# Editing a nanobody against an Elizabethkingia DUF6438 domain-containing protein

Target sequence: MDKISISKNPCFGFCPTYTIDILKNGKIYLNAKDHVKNNLKGNYTSELTAEGKKTLASLNLTGLKEKYGERNISDLPSTDVEISFTGGTVQKTNDYGNHGTKELEKLYAFIDSLIENQKWEKVND

Starting nanobody, numbered sequentially like the target: QVQLVESGGGLVQAGGSLRLSCAASGSTFSRENMGWYRQAPGKQRELVAAIDDDGNTKYADSVKGRFTLSRDNAKNTVYLQMNSLKPEDTAVYYCNVQDRGGYWGQGTQVTVSS

A model of the two together, with the target as the first chain:
């Protein structure tokens, strides 16, 4: 796995809207657009801790479907997860309702913890 | 893990009022954005009202001016005050954590008779 990119999509209500990229070397890039906790807005960088790298490595994100969720429910939050594997293969998943699999829910909880707890460095522009 | 329990539904005459409660457990509730949804028989489940962690609210057009959403972070509870109820408000009402969707309780039935 070379990169994981997670995009939280806008909704009618107060869904957080951001994209976070986590690279194999542990670098994190955040573009925070709206409703992100701790009033984060704009572009930030950070580094995964050793504990964060271990947590991410413990997730089994292989074999995800392209789409999850009950599309007959309006205005749910949704998440796009893109995983770039060594060798160039890319896995893309849209999770409508953020409840696609238990492993995805663990991923989202991990990302929420990163947003709340990482030492963010603001990048101007 | 978030567990959500809806309550306060019932049978009410048109023009009446009800107050729904959603008690949350197992999370940092005060930091969560919450929503109320409803599903009438044979219809799509739809968002009715949302409240962020600062207490700002948004409402579906069909309920603006009649419904008021509030939160009590000390009790890990959101409240939906429903006034001037109409028969078309008849539905099962569900609360949900907006960022962590997909967990639904049994909901609470609201029935508005004409």
């Amino acid at each position: 796995m070379d990169k994981i990119s997670i995009s939280k999509n806008p909704c009618f209500g107060f869904c957080p809207t951001y994209t976070i990229d986590i690279l194999k070397n542990g670098k994190i890039y955040l573009n925070a657009k709206d409703h992100v906790k701790n009033n984060l807005k704009g572009n930030y960088t950070s580094e995964l801790t050793a504990e964060g790298k271990k947590t991410l490595a413990s997730l089994n994100l292989t074999g995800l479907k392209e789409k999850y969720g009950e599309r007959n429910i309006s205005d749910l939050p949704s998440t796009d997860v893109e995983i770039s594997f060594t060798g160039g293969t890319v896995q893309k998943t849209n999770d409508y309702g953020n409840h696609g699999t238990k492993e995805l829910e663990k991923l989202y909880a991990f990302i929420d913890s990163l947003i709340e707890n990482q030492k963010w460095e603001k990048v101007n522009d | 893990q978030v567990q959500l329990v809806e309550s306060g539904g019932g049978l009410v005459q048109a023009g009446g009022s009800l107050r729904l409660s959603c008690a949350a457990s197992g999370s940092t509730f005060s930091r969560e954005n919450m929503g109320w949804y409803r599903q009438a028989p044979g219809k799509q489940r739809e968002l009715v009202a949302a409240i962020d962690d600062d207490g700002n609210t948004k409402y579906a057009d069909s309920v603006k001016g009649r419904f008021t959403l509030s939160r009590d972070n000390a009790k890990n509870t959101v409240y939906l005050q429903m006034n001037s109820l109409k028969p078309e408000d008849t539905a099962v009402y569900y609360c949900n954590v907006q960022d962590r969707g997909g967990y639904w309780g049994q909901g609470t039935q609201v029935t508005v008779s004409s």

All complexes here are modeled, and the binding outcomes drawn from them are predictions, not measurements.

## Step 1: E32L + N56D

The binder's Glu32, in CDR1, grazes target Lys37, while Asn56, in CDR2, packs against target Phe14. According to the structural model, E32L + N56D greatly increases binding, and this variant becomes the parent sequence.

Leu32 holds no steady contact and Asp56 only brushes Phe14. Other contacts shift, with binder Tyr37 reaching target Ile73, but none clearly explains the gain or singles out either edit.

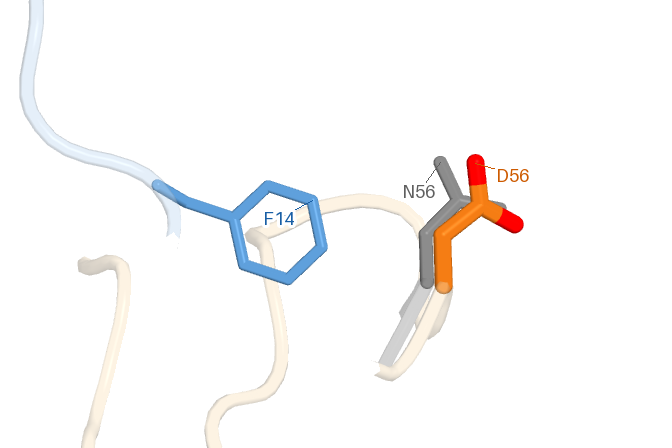
N56D beside target Phe14, with the old side chain gray, the new one orange and target residues blue. Throughout, dashed lines are the polar contacts of just the one model drawn; a bond that most other predictions lack is treated as absent in the text.

## Step 2: R100Y

Arg100, in the binder's CDR3, forms a salt bridge with target Asp112 and a backbone hydrogen bond to target Asn98. For R100Y, the predicted verdict is strongly unfavorable, and the parent sequence stays.

Tyrosine keeps only the backbone bond. Binder Gly102 and Tyr103 also lose hydrogen bonds to target His99 and Glu105, suggesting that in this background the loop settles less well without arginine.

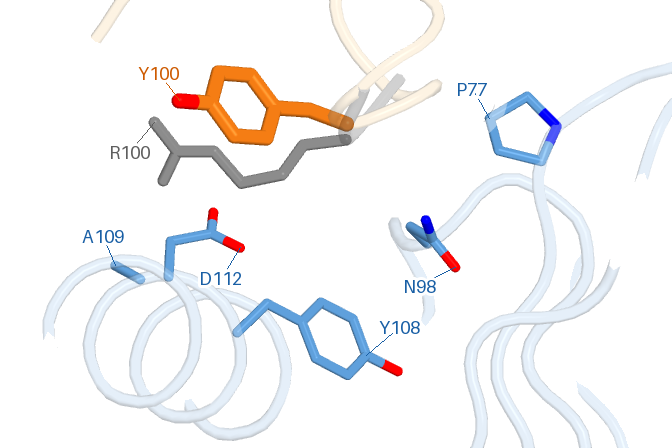
R100Y with target Pro77, Asn98, Tyr108, Ala109 and Asp112.

## Step 3: D99E

The binder's Asp99, in CDR3, forms a salt bridge with target Lys37. The D99E variant is predicted to bind more weakly than the parent sequence and is dropped.

Glutamate keeps the bridge and reaches target Pro16, but binder Gln98 loses target Cys15 and Gly102 loses its His99 bond. The extra methylene probably nudges the loop out of place.

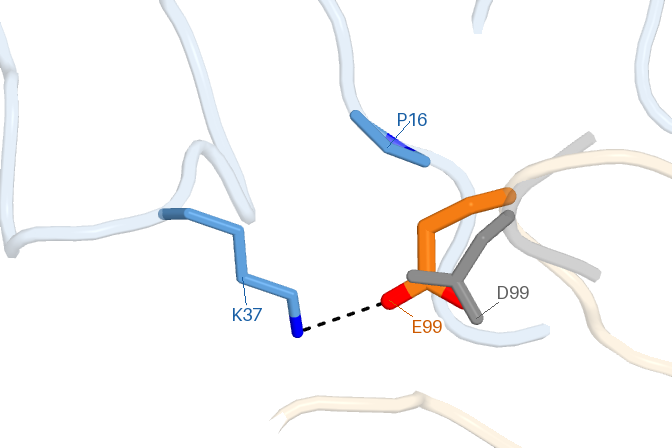
D99E with target Pro16 and Lys37.

## Step 4: M34I + D53S

The binder's Met34, in CDR1, has no steady target contact, while Asp53, in CDR2, also pairs with target Lys37. With M34I + D53S included, the binder is expected to outbind the parent sequence, and both edits carry forward.

Neither new residue contacts the target steadily, though binder Arg45 gains a backbone bond with target Asn72. Asp53 may have been redundant with Asp99, or isoleucine may improve internal packing; the pair cannot be separated.

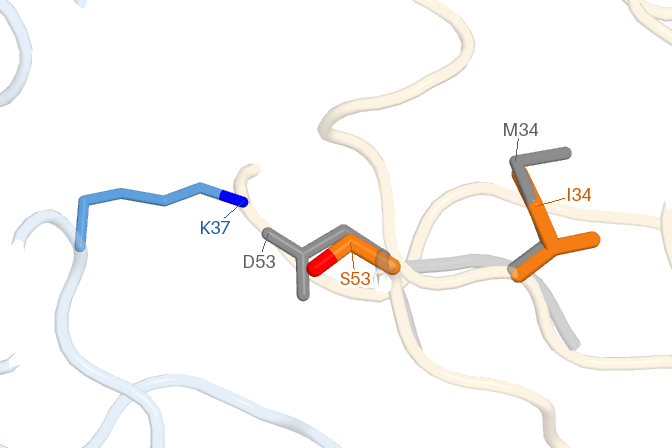
D53S and M34I with target Lys37.

## Step 5: R100Y

In the current parent sequence, Arg100 bonds to target Asn98, pairs with Asp112 and packs against Tyr108 and Ala109. The computed affinity of R100Y comes out ahead, making this the new parent sequence.

Tyr100 again keeps only the backbone bond, but now binder Gly101 gains one to target His99. The reversal from step 2 suggests that M34I + D53S changes how CDR3 accommodates tyrosine, so the salt bridge becomes dispensable.

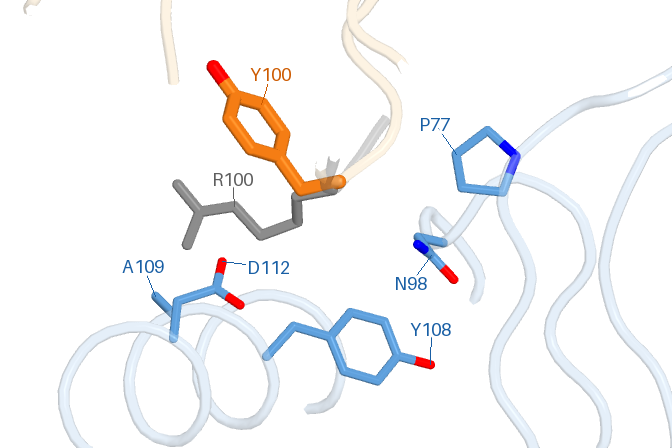
R100Y with target Pro77, Asn98, Tyr108, Ala109 and Asp112.

## Step 6: Y100E + Y103R

In the binder's CDR3, Tyr100 bonds through its backbone to target Asn98, while Tyr103 packs on target His99 and hydrogen-bonds to Glu105. In the model, Y100E + Y103R decreases binding, so neither edit is kept.

Both replacements make only glancing contacts, and the Gly101 bond and both links to target Lys37 disappear. Glutamate may be unwelcome near target Asp112, and arginine fails to replace the ring's packing.

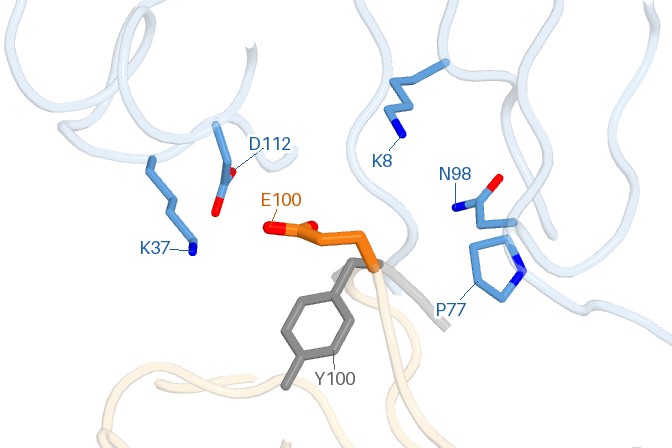
Y100E with target Lys8, Lys37, Pro77, Asn98 and Asp112.

## Step 7: D99L + Y100W

The binder's Asp99 pairs with target Lys37, and Tyr100 bonds to target Asn98. The computed verdict on D99L + Y100W is strongly unfavorable, and the pair is discarded.

Leu99 packs on target Pro16 and bonds through its backbone to Asn98, while Trp100 covers Asn98, Tyr108 and Ala109. This added packing apparently cannot repay the lost salt bridge and Gly101 bond.

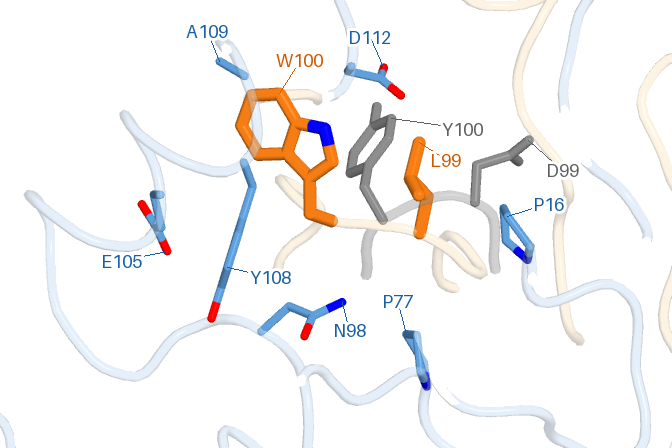
Y100W and D99L with target Pro16, Asn98, Tyr108, Ala109 and Asp112, among others.

## Step 8: Q98V + G102N

In the binder's CDR3, Gln98 packs on target Gly13 and Cys15 and hydrogen-bonds to the Phe14 backbone; Gly102 bonds to target His99. Predicted binding of Q98V + G102N is far weaker than that of the parent sequence, which stays.

No reliable pose emerges, so new contacts cannot be read. Valine lacks glutamine's reach and amide, and asparagine may not fit where glycine does; either could be responsible.

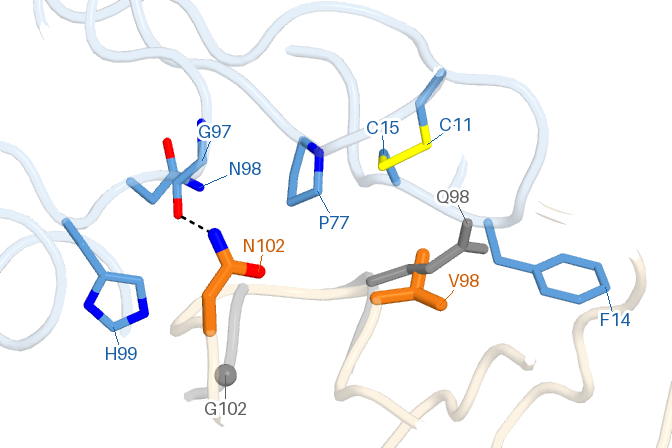
Q98V and G102N with target Cys11, Phe14, Cys15, Pro77, Gly97, Asn98 and His99.

## Step 9: Q98E + Y100R

The binder's Gln98 lies against target Gly13 to Cys15, and Tyr100 bonds to target Asn98. Carrying Q98E + Y100R, the binder is expected to fall far short of the parent sequence, so both edits are dropped.

Glu98 keeps Gly13 and the Phe14 bond but loses Cys15; Arg100 recovers the Asp112 bridge. Reverting to arginine undoes step 5's gain, and a partly buried carboxylate at 98 may add a desolvation cost.

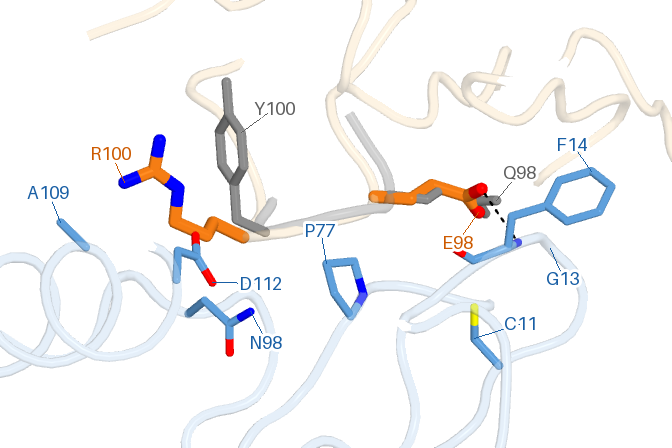
Q98E and Y100R with target Cys11, Gly13, Phe14, Asn98 and Asp112, among others.

## Step 10: N33Y

The binder's Asn33, in CDR1, packs on target Phe14 and hydrogen-bonds to its backbone. The modeled affinity of N33Y comes out behind, and the parent sequence stands.

Tyrosine touches target Phe14, Pro16, His35 and Lys37, trading the Phe14 bond for one to the His35 backbone. Despite the extra contacts, the ring may be too bulky here.

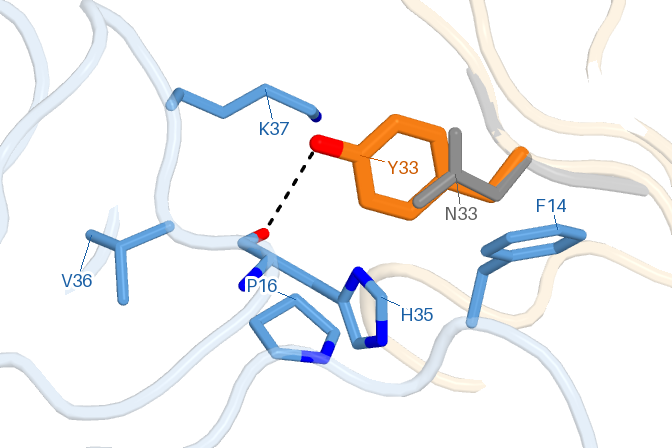
N33Y with target Phe14, Pro16, His35, Val36 and Lys37.

## Step 11: L32E + G101W

The binder's Leu32 brushes target Lys37, and Gly101, in CDR3, makes a backbone bond to target His99. The model has L32E + G101W sharply decreasing binding, and the variant is set aside.

Glu32 holds no steady contact, and Trp101 loses the bond, merely grazing target Lys37 and Asp112. Binder Arg31 releases Lys37, while Asp99 switches to target Lys8. Tryptophan plausibly distorts the loop, though reversing E32L may contribute.

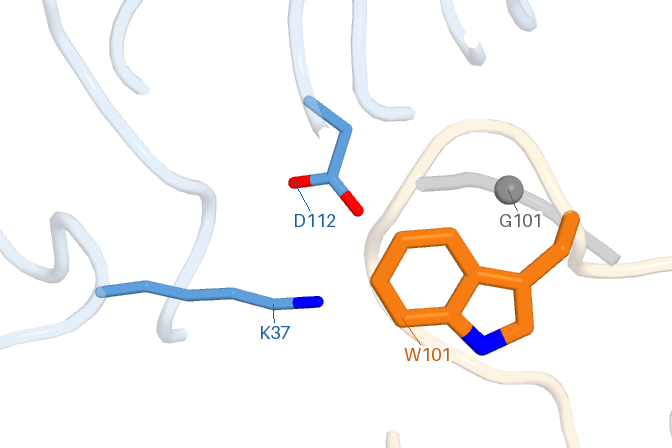
G101W with target Lys37 and Asp112, the old binder laid onto the new pose.

## Step 12: Y100P

The binder's Tyr100 holds target Asn98 through its backbone. For Y100P, the predicted verdict is unfavorable, so tyrosine stays.

Proline preserves that bond, but binder Gly101 and Arg31 lose their backbone bonds, and Asp99 approaches the like-charged target Asp112. Its rigid ring probably reshapes the loop.

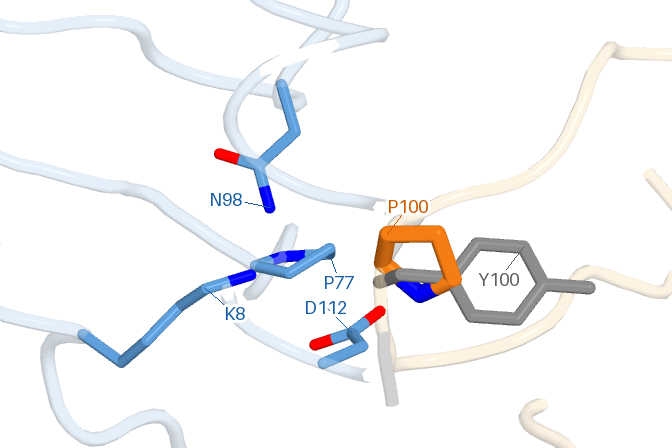
Y100P with target Lys8, Pro77, Asn98 and Asp112.

## Step 13: V97S

Val97, at the base of the binder's CDR3, just grazes target Pro77. The V97S variant is computed to bind more weakly than the parent sequence and is not kept.

Serine grazes Pro77 too, but Tyr100 exchanges its Asn98 bond for packing on target Asp112. Valine may brace the loop from within.

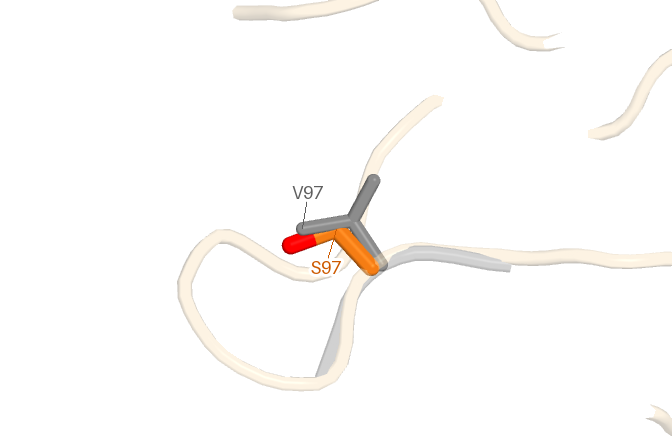
V97S, with no target residue close enough to be drawn.

## Step 14: K58R + Y59F

In the binder's CDR2, Lys58 hydrogen-bonds to the backbone of target Phe12 and Gly13 and packs along Phe12 to Phe14; Tyr59 brushes Phe12. With K58R + Y59F, the binder is expected to track the parent sequence closely, and the edits are not adopted.

Arginine keeps both bonds and the packing on both phenylalanines, while Phe59 remains peripheral. Either long, basic donor seems to suit these backbone carbonyls.

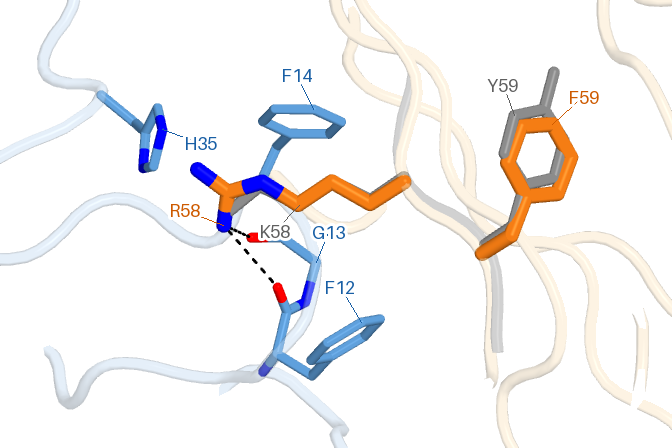
K58R and Y59F with target Phe12, Gly13, Phe14 and His35.

## Step 15: R31L + N33M

In the binder's CDR1, Arg31 pairs with target Glu116 and bonds through its backbone to Lys37, while Asn33 bonds to target Phe14. The predicted affinity of R31L + N33M comes out far behind, leaving the parent sequence unchanged.

Leu31 makes no steady contact, and Met33 retains only packing on Phe14. Losing three polar interactions together is the likely cost.

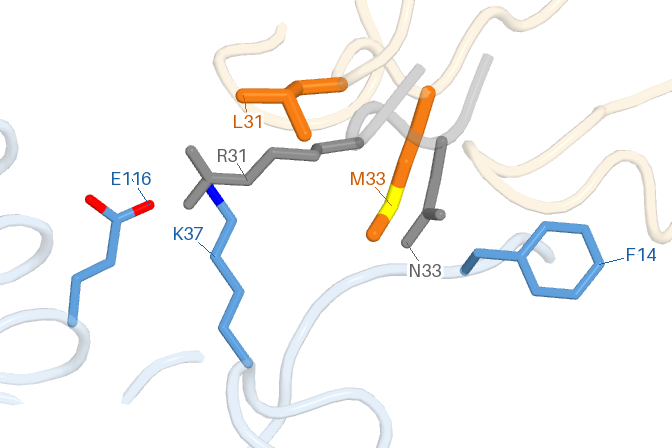
N33M and R31L with target Phe14, Lys37 and Glu116.

## Step 16: N33H + D52S

The binder's Asn33 and CDR2 residue Asp52 both pack on target Phe14, with Asn33 also bonding to its backbone. According to the model, N33H + D52S leaves binding about unchanged, and the parent sequence is retained.

Both replacements still pack on Phe14, joined by binder Asp56. The hydrogen bond disappears, so it seems dispensable in this combination, hinting that Arg31 mattered in step 15.

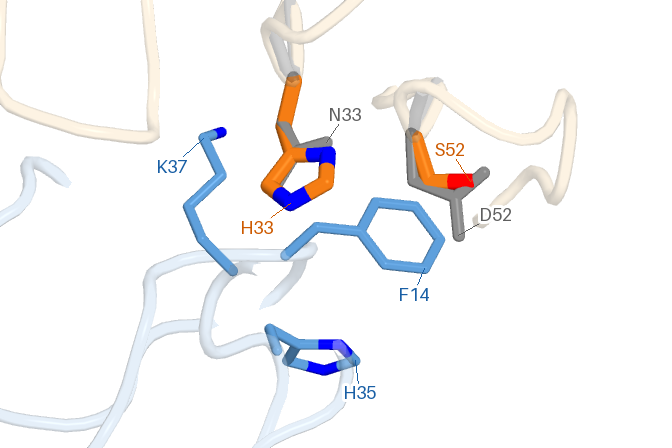
N33H and D52S with target Phe14, His35 and Lys37.

## What this target wants from a binder

The best design, from step 5, carries E32L + M34I + D53S + N56D + R100Y and is predicted to bind far better than the start, with a confidently modeled interface.

Final sequence: QVQLVESGGGLVQAGGSLRLSCAASGSTFSRLNIGWYRQAPGKQRELVAAIDSDGDTKYADSVKGRFTLSRDNAKNTVYLQMNSLKPEDTAVYYCNVQDYGGYWGQGTQVTVSS

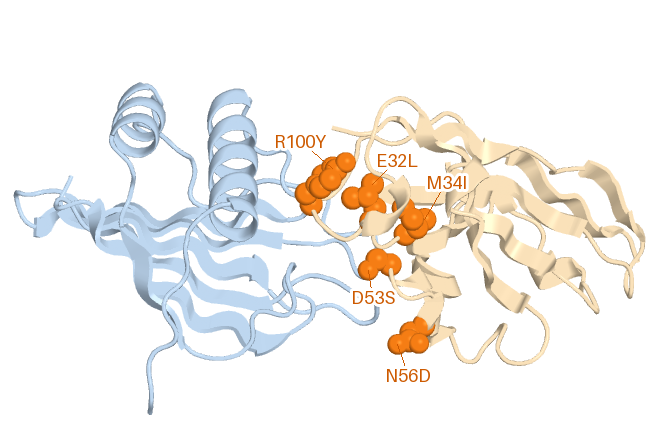
The final complex, target pale blue and binder pale orange, with side chains that differ from the start as orange spheres.

Around the target's Phe12 to Cys15 loop, the predictions favor a neutral amide at binder position 98, lysine or arginine at 58, and modestly sized residues at 33 and 52. They also favor keeping binder Arg31 opposite target Glu116 and the short, acidic Asp99 opposite target Lys37.

Along target Asn98 and His99, the preferred CDR3 has glycines at 101 and 102 for backbone bonding, Tyr103 for packing and Val97 at its base. Tyr100 is favored only with M34I + D53S present. Binder framework residues Tyr37, Gln44, Arg45, Leu47 and Trp104 cover target Asn72 to Leu76, though no edit tests them.

The predictions argue against trading polar anchors for hydrophobic bulk, enlarging the glycines, stiffening CDR3 with proline or adding acids at 98 and 100, although several of these warnings rest on paired edits. Extra contacts alone do not reliably improve predicted binding; preserving the fit of CDR3 appears to matter more.